# Nanobody swaps against a Paenibacillus DUF7674 family protein

The starting design is a 119-residue nanobody that lies across a mostly helical face of a DUF7674 family protein from Paenibacillus. Its structures and all effects on binding are presumably sensible guesses from computer modelling; none is measured.

Target sequence: MIQKEQVMDMIIKACLSYKNRYSIYLKDNYEVGEERLLYVDITDFIDHMFERYQKRCIEELDKVFDCIEELHLNGDDYVKEWATIGFLEIFRTNYYERILSLMNLIFI

Starting nanobody: QVQLQESGGGLVQAGGSLRLSCAASGSTFNIYLMGWYRQAPGKLRELVAAITDLGKTEYADSVKGRFTISRDNAKNTVYLQMNSLKAEDTAVYYCNAYKREGFRSENYWGQGTQVTVSS

Backbone model:
Amino acid sequence: MIQKEQVMDMIIKACLSYKNRYSIYLKDNYEVGEERLLYVDITDFIDHMFERYQKRCIEELDKVFDCIEELHLNGDDYVKEWATIGFLEIFRTNYYERILSLMNLIFI
Amino acid sequence: QVQLQESGGGLVQAGGSLRLSCAASGSTFNIYLMGWYRQAPGKLRELVAAITDLGKTEYADSVKGRFTISRDNAKNTVYLQMNSLKAEDTAVYYCNAYKREGFRSENYWGQGTQVTVSS
């Protein structure tokens, strides 16, 4: 099963454009050895995704949602919950019709 | 705009308890995440606890089992119940709210409240 510590590495593989921003985020928000808090960390990634969407840079979007589906299906209990209540819930409260269609595909 | 007002800080003996409050006012809809951060002199500001709009909580390892974050949506207020306080909990505690507005986000911060734990 996919564990909490693997999640962000999988996200970076799906969304390579986030890699450098994530490195800065970690430096600014954690000391070495601190446990990650993914329900907090997701806010920075979501901001990145929406900023790219605003600039019409949507080429990574499908890969990201494929990654979220993988986390939902094959994650441990924490990771499965994070994929829905953490990640997808932000999109449900703040998204346009296109993003809603992608969320429906994941949950069918 | 969102304004955050913290209260409940003060001096407490080690092993004691405090309850911090943070009242949000203004445009309080779409606040996805509220949390408490702390900063001791010479250290980085660190997350202590956070709570999502659906009630999912996260805690730093250093406070798990001792601190409880909760949220009263009717009062637009978030609380931090701090039990079994230790000297290393001494810091300024800041409230934070992460609000999404369309494709933008905004982070709002309180002014901070001092917590001092004496031996």
């Amino acid at each position: 099963m996919i564990q909490k510590e693997q999640v962000m590495d999988m996200i970076i593989k799906a969304c390579l454009s986030y890699k450098n921003r994530y490195s800065i985020y970690l430096k600014d928000n954690y000391e070495v050895g601190e446990e990650r808090l993914l329900y907090v960390d997701i806010t920075d990634f979501i901001d990145h995704m929406f900023e790219r969407y605003q600039k019409r840079c949507i080429e990574e979007l499908d890969k990201v949602f494929d990654c979220i589906e993988e986390l939902h299906l094959n994650g441990d209990d924490y990771v499965k919950e994070w994929a829905t209540i953490g990640f997808l819930e932000i999109f449900r409260t703040n998204y346009y019709e296109r993003i809603l269609s992608l969320m429906n595909l994941i949950f069918i | 705009q969102v304004q955050l007002q913290e209260s409940g800080g003060g001096l407490v003996q080690a092993g004691g308890s405090l309850r911090l409050s943070c009242a949000a006012s203004g445009s309080t809809f779409n606040i996805y995440l509220m949390g408490w951060y702390r900063q001791a002199p010479g250290k980085l500001r660190e997350l202590v606890a956070a709570i999502t709009d659906l009630g999912k909580t996260e805690y730093a390892d250093s406070v798990k089992g001792r601190f409880t974050i909760s949220r009263d949506n009717a009062k637009n207020t978030v609380y931090l119940q701090m039990n079994s306080l230790k000297a290393e909990d001494t810091a300024v505690y800041y409230c934070n709210a992460y609000k999404r507005e369309g494709f933008r986000s905004e982070n709002y911060w309180g002014q901070g409240t001092q917590v001092t734990v004496s031996s």

Numbering runs sequentially along each chain, without an antibody scheme. CDR2 surrounds target Y39, with binder K56 pairing with target E81 and binder E58 hydrogen-bonding to the target's Y78 and the backbone of its L38 and Y39. In CDR1, Y32 and L33 rest against target T43, I90 and V40. In CDR3, Y98, R100 and S105 converge on target D47, while F103 covers target F50, Y53 and Q54.

All swaps are in the binder. Each mutant is built on and compared with the template, the best design so far.

## 1. Y98T+R100E

Predicted affinity decreases sharply with Y98T+R100E, and the mutant has no reliable docking position. In the template, these CDR3 residues give target D47 a hydrogen bond and a salt bridge. Threonine is probably too short to replace tyrosine, and glutamate would bring a negative charge toward that aspartate.

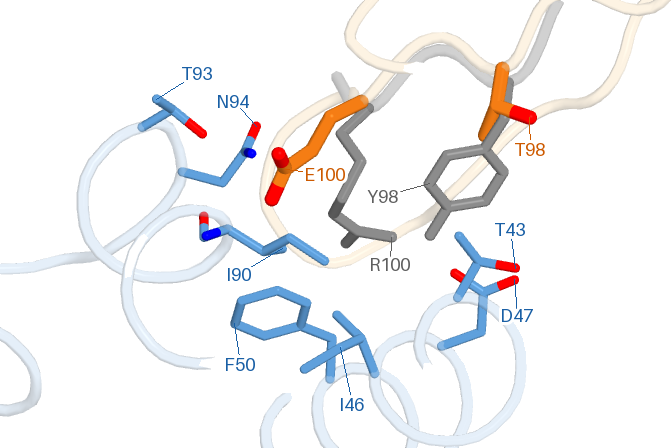
Y98T+R100E laid onto the template's pose near target T43, D47 and F50, with old side chains gray, new ones orange and target residues blue. Dashes in these pictures mark polar contacts in a single prediction; the description keeps to bonds found in a majority of the models.

## 2. E58R+R100L

E58R+R100L is predicted to be very damaging, leaving the binding mode uncertain. Binder E58 in CDR2 can accept hydrogen bonds from the target backbone at L38 and Y39, which arginine's donor side chain cannot do. Leucine at 100 could suit target I46 and F50, but offers nothing to target D47.

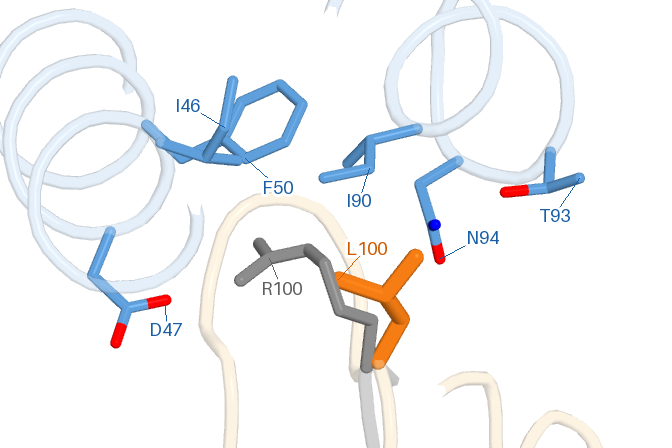
R100L overlaid on the template's pose beside target I46, D47 and F50.

## 3. F103W+S105K

F103W+S105K is expected to hurt badly, and no dependable complex emerges. Tryptophan may be too bulky for the spot F103 occupies against target F50, Y53 and Q54. Lysine complements the charge of target D47, but is far longer than the serine that hydrogen-bonds there.

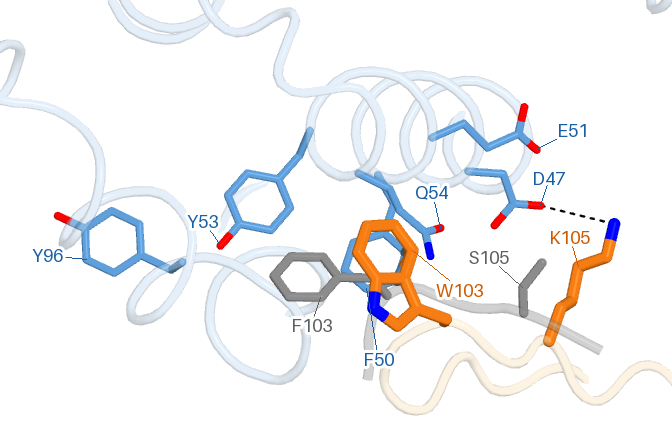
F103W+S105K with target D47, F50, Y53 and Q54.

## 4. E58A+R100K

Predicted affinity is much lower for E58A+R100K, which cannot be placed with confidence. Lysine keeps the positive charge near target D47, whereas alanine removes the group that bonds to target Y78 and the nearby backbone. That makes E58A the likelier cause, though the swaps are not separated.

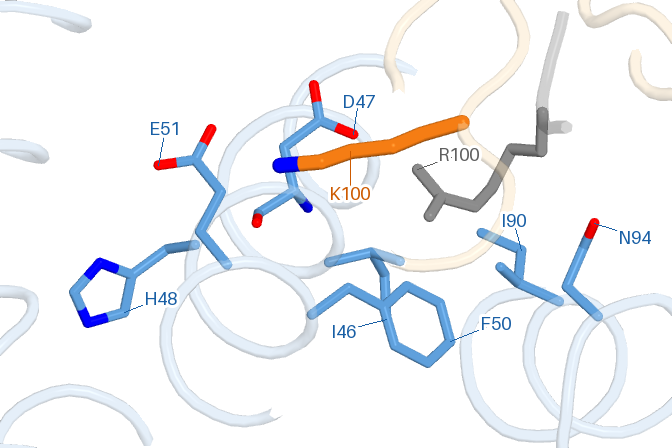
R100K set onto the template's pose near target I46, D47 and F50.

## 5. K56Y+E58V

The CDR2 pair K56Y+E58V is predicted to weaken binding greatly, and the pose becomes unreliable. Tyrosine cannot form the salt bridge to target E81, and valine's side chain cannot hydrogen-bond. Any hydrophobic contact they might offer target L37 and Y39 apparently does not compensate.

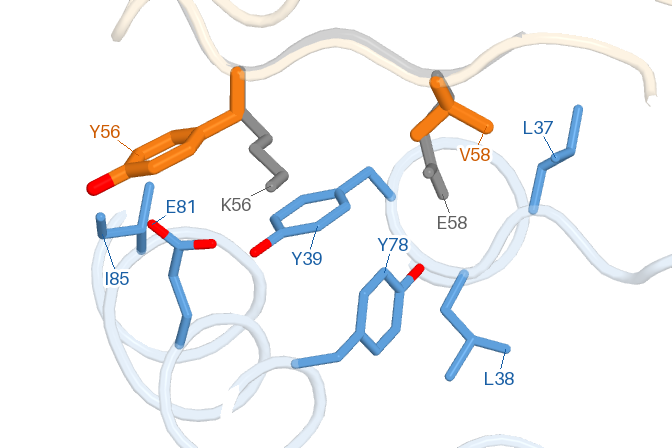
K56Y+E58V overlaid on the template's pose around target L37, Y39, Y78 and E81.

## 6. Y98F+F103Y

Y98F+F103Y lowers predicted affinity steeply and leaves the docking unresolved. One swap removes the hydroxyl that bonds to target D47; the other adds a hydroxyl beside target F50 and Y53, where it may be hard to accommodate. The contacts do not fully explain so large an effect from such small changes.

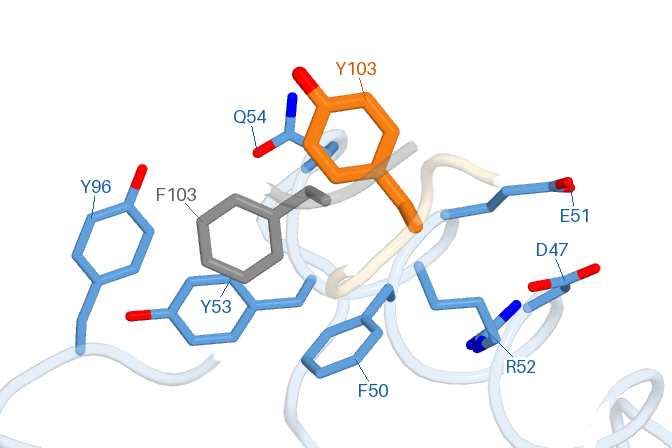
F103Y placed on the template's pose beside target F50, Y53 and Q54.

## 7. L33D+S105L

L33D+S105L is expected to hurt severely, with no trustworthy pose. Aspartate puts a charge where CDR1's leucine touches hydrophobic target V40, while leucine replaces the serine bonded to target D47. Both plausibly mismatch the polarity of their surroundings.

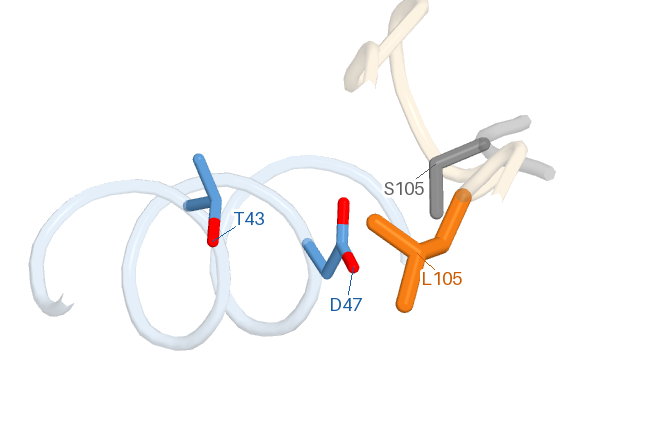
S105L laid onto the template's pose near target T43 and D47.

## 8. L33P+Y59A

Predicted affinity falls a long way with L33P+Y59A, and the interface is no longer well defined. Proline replaces the side chain touching target V40 and may distort CDR1. Binder Y59 in CDR2 only grazes target L37, so any cost of shortening it might come through the nanobody's own structure.

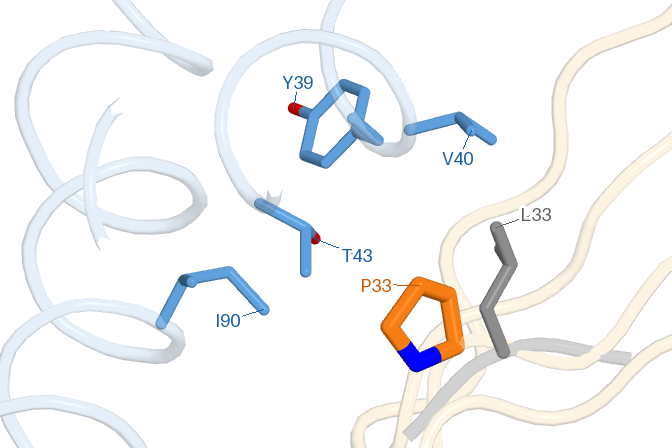
L33P with target Y39, V40, T43 and I90.

## 9. Y32W+R100Q

Predicted affinity increases with Y32W+R100Q. Where tyrosine reaches target T43 and I90, tryptophan also reaches target Y39, I42 and G86, suggesting that its broader ring fills this largely nonpolar patch better. Q100 gives up the salt bridge to target D47 and lies against target F50 and I90, so that bridge is dispensable here.

Elsewhere, binder E58 gains contact with target V40, the backbone of binder F103 bonds to target Q54, and framework E46 no longer sits near the like charge of target E34. Neither swap can be credited alone, and both enter the template.

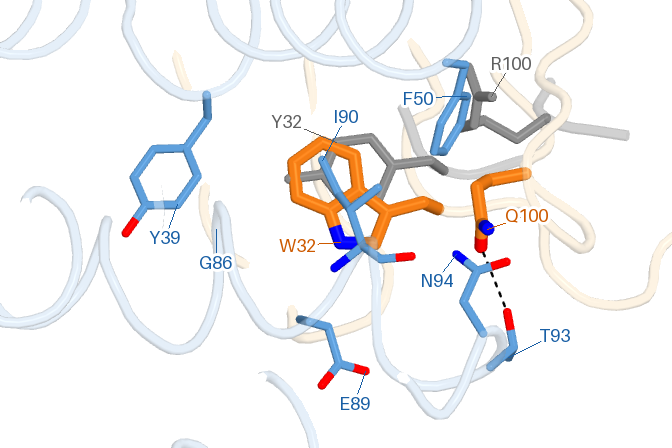
Y32W+R100Q among target Y39, F50, G86 and I90.

## 10. D53Y+Q100Y

D53Y+Q100Y is predicted to be advantageous. Tyrosine at 100 adds target I46 to glutamine's contacts with target F50 and I90, a hydrophobic cluster well suited to a ring. In CDR2, the new Y53 makes no consistent contact, but the swap removes an aspartate close to target E89. Better packing, less repulsion or both could explain the gain.

Binder K56 also picks up target I85. The gain comes despite binder W32 losing target T43, binder L33 losing target V40, and binder Y98 losing its bond to target D47. Both swaps are carried forward.

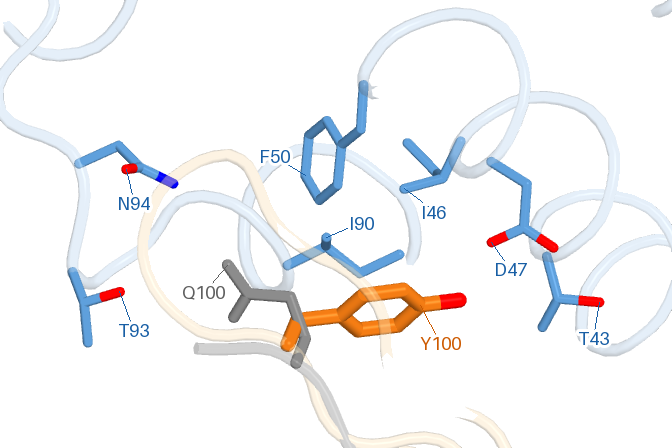
Q100Y beside target I46, D47, F50 and I90.

## 11. W32Y+Y59F

W32Y+Y59F is predicted to weaken binding substantially, and the mutant finds no convincing position. The smaller ring at 32 would cover less of the patch formed by target Y39, I42, G86 and I90. Y59F removes only a hydroxyl from a residue at the edge of target L37, so suspicion falls mainly on the lost tryptophan.

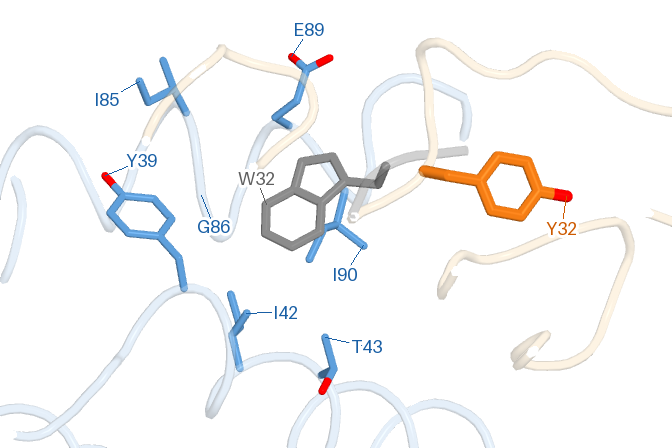
W32Y overlaid on the template's pose near target Y39, I42, G86 and I90.

## 12. Y100R+R104E

Y100R+R104E is predicted to be tolerated, with affinity about unchanged. Arginine keeps tyrosine's contacts with target I46, F50 and I90, adds target N94 and restores the salt bridge to target D47. Its long chain seems able to stand in for the ring. E104 hydrogen-bonds to target Q54, which R104 merely brushes.

These gains may be offset as binder W32 loses target Y39 and binder F103 loses target F91 and its backbone bond to target Q54. The template stays as it is.

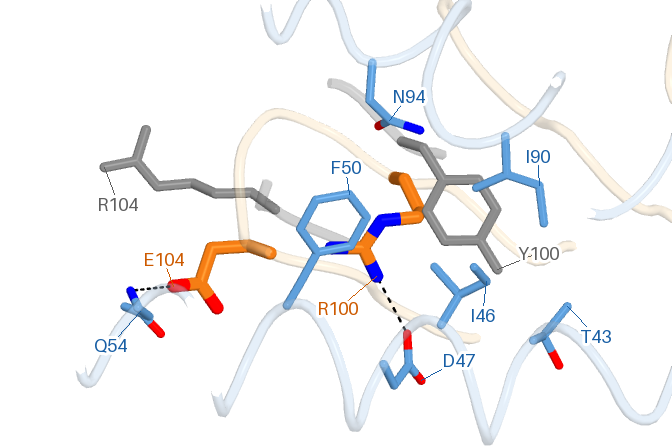
Y100R+R104E with target I46, D47, F50, Q54 and I90.

## 13. L54R+E58Y

Predicted affinity is far lower with L54R+E58Y, and the pose is uncertain. Arginine could in principle pair with target E89, but it replaces a CDR2 leucine that also rests against hydrophobic target I85. Tyrosine at 58 is unlikely to reproduce a carboxylate's hydrogen bonds to the target backbone and target Y78.

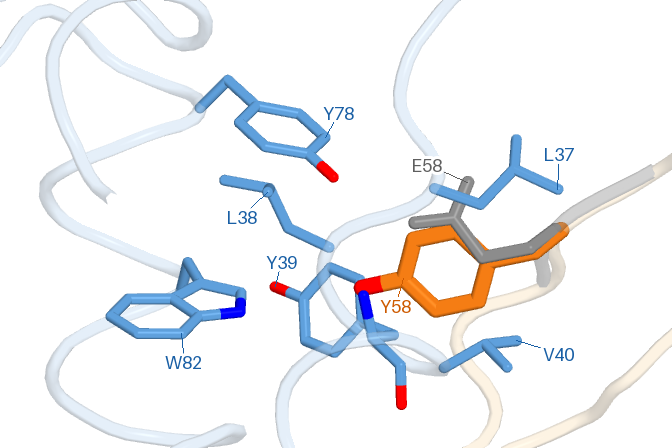
E58Y set onto the template's pose around target L38, Y39 and Y78.

## 14. W32Y+T57A

W32Y+T57A is predicted to be highly damaging. Tyrosine still touches target I42 and I90, adds target T43 and hydrogen-bonds to the backbone of target Y39, but loses tryptophan's packing against target Y39 and G86. CDR2 position 57 has no lasting target contact before or after. Together with mutant 11, this suggests that the larger ring matters more than the new bond, although W32Y is never tested alone.

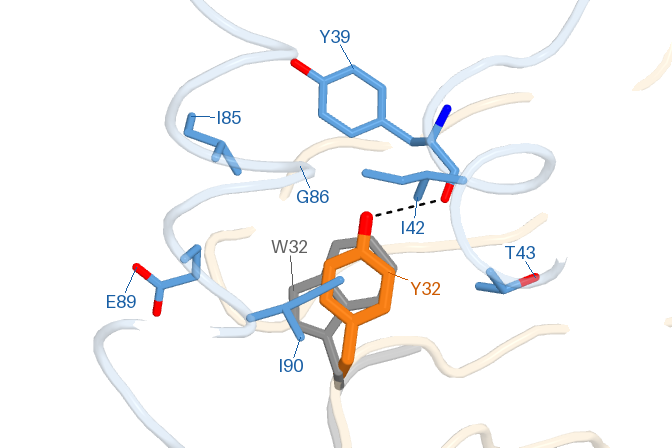
W32Y among target Y39, I42, T43, G86 and I90.

## 15. G102Q+F103V

Predicted affinity decreases with G102Q+F103V. Both CDR3 positions keep their backbone hydrogen bonds, 102 to target N94 and 103 to target Q54. Valine still meets target F50 and Y53 but falls short of target F91 and N94, which phenylalanine reaches. Binder L54 also loses target E89, while binder Y98 regains its bond to target D47. Reduced coverage at 103 is a plausible cause, as is the loss of glycine's flexibility.

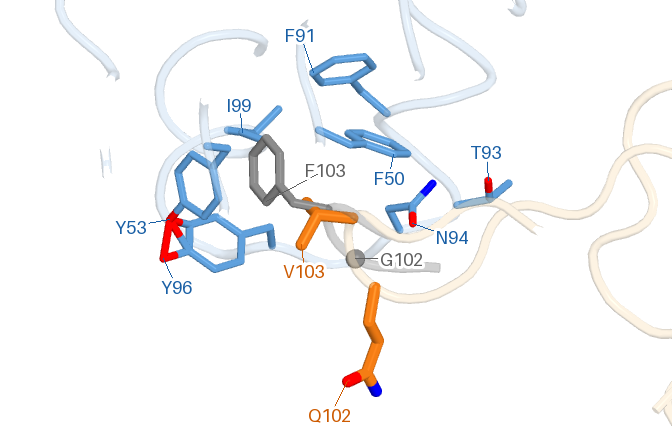
G102Q+F103V beside target F50, Y53, F91 and N94.

## 16. T52V+S105K

T52V+S105K is expected to hurt considerably. Valine in CDR2 keeps threonine's contact with target Y39. K105 trades serine's hydrogen bond to target D47 for a salt bridge, but loses contact with target F50. Binder W32 also loses target Y39, and binder F103 its backbone bond to target Q54. The long lysine may nudge the nanobody out of position, though the loss of threonine's hydroxyl could contribute.

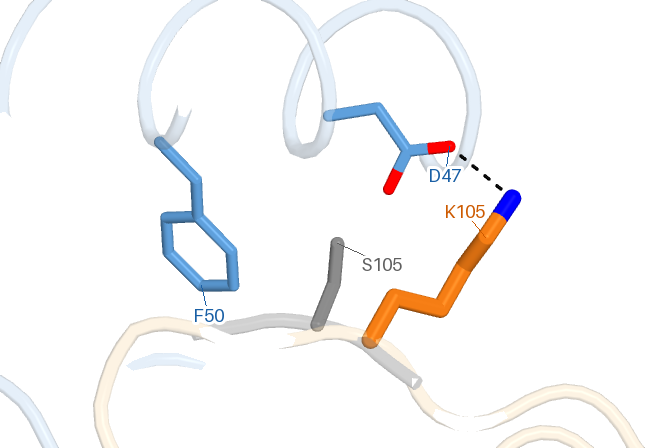
S105K with target D47 and F50.

## 17. W32V+E58W

W32V+E58W brings a large drop in predicted affinity and no credible pose. Valine is probably too small to span the patch between target Y39 and I90. Tryptophan at 58 puts a bulky ring where glutamate bonds to the target backbone and target Y78. Either could be enough to undo the interface.

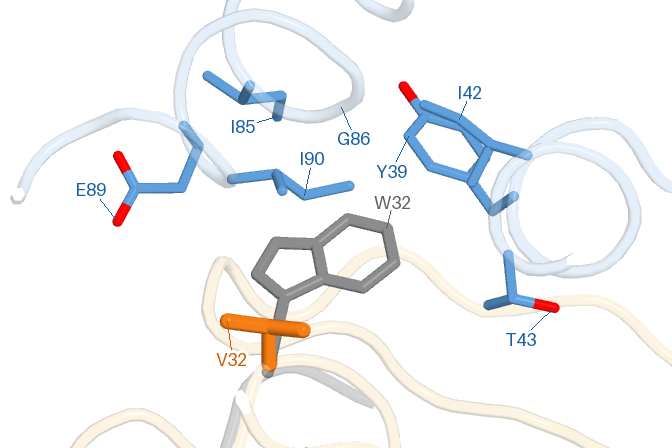
W32V laid onto the template's pose near target Y39, I42, G86 and I90.

## The best design

Mutant 10 is the best overall, differing from the start by Y32W+D53Y+R100Y. Its predicted affinity is much higher than the starting design's, and its interface is modelled with confidence.

Final nanobody: QVQLQESGGGLVQAGGSLRLSCAASGSTFNIWLMGWYRQAPGKLRELVAAITYLGKTEYADSVKGRFTISRDNAKNTVYLQMNSLKAEDTAVYYCNAYKYEGFRSENYWGQGTQVTVSS

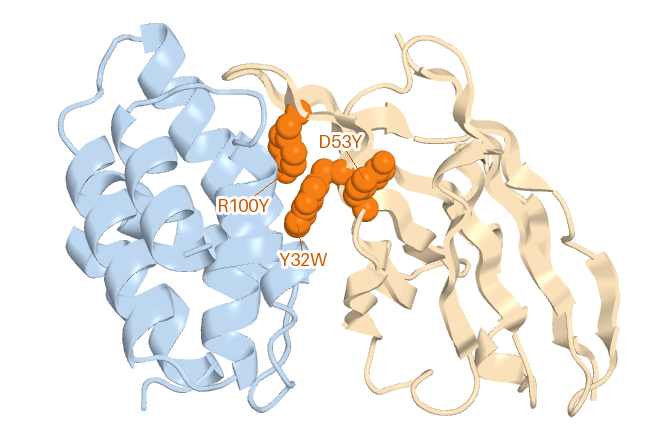
The whole final complex, with the target pale blue, the binder pale orange and side chains that differ from the start as orange spheres.

## What this target wants from a binder

The predictions favor broad side chains on the target's nonpolar patches: tryptophan at binder position 32 against target Y39, I42, G86 and I90, and phenylalanine at 103 against target F50, Y53 and F91. Position 100 suits a side chain that covers target I46, F50 and I90. Tyrosine does so, and arginine scores similarly when paired with R104E.

They also favor keeping the polar anchors: binder E58 at the target's L38 and Y39 backbone and Y78, binder K56 beside target E81, and the small binder S105 at target D47. Every mutant replacing E58 or S105 has much lower predicted affinity. Since swaps always come in pairs, these preferences remain inferences.

The patterns to avoid appear to be shrinking the rings at 32 and 103, putting long side chains at 105, and placing binder acids near target D47 or E89. In these models, an added salt bridge or hydrogen bond is no guarantee of improvement when nearby packing is lost.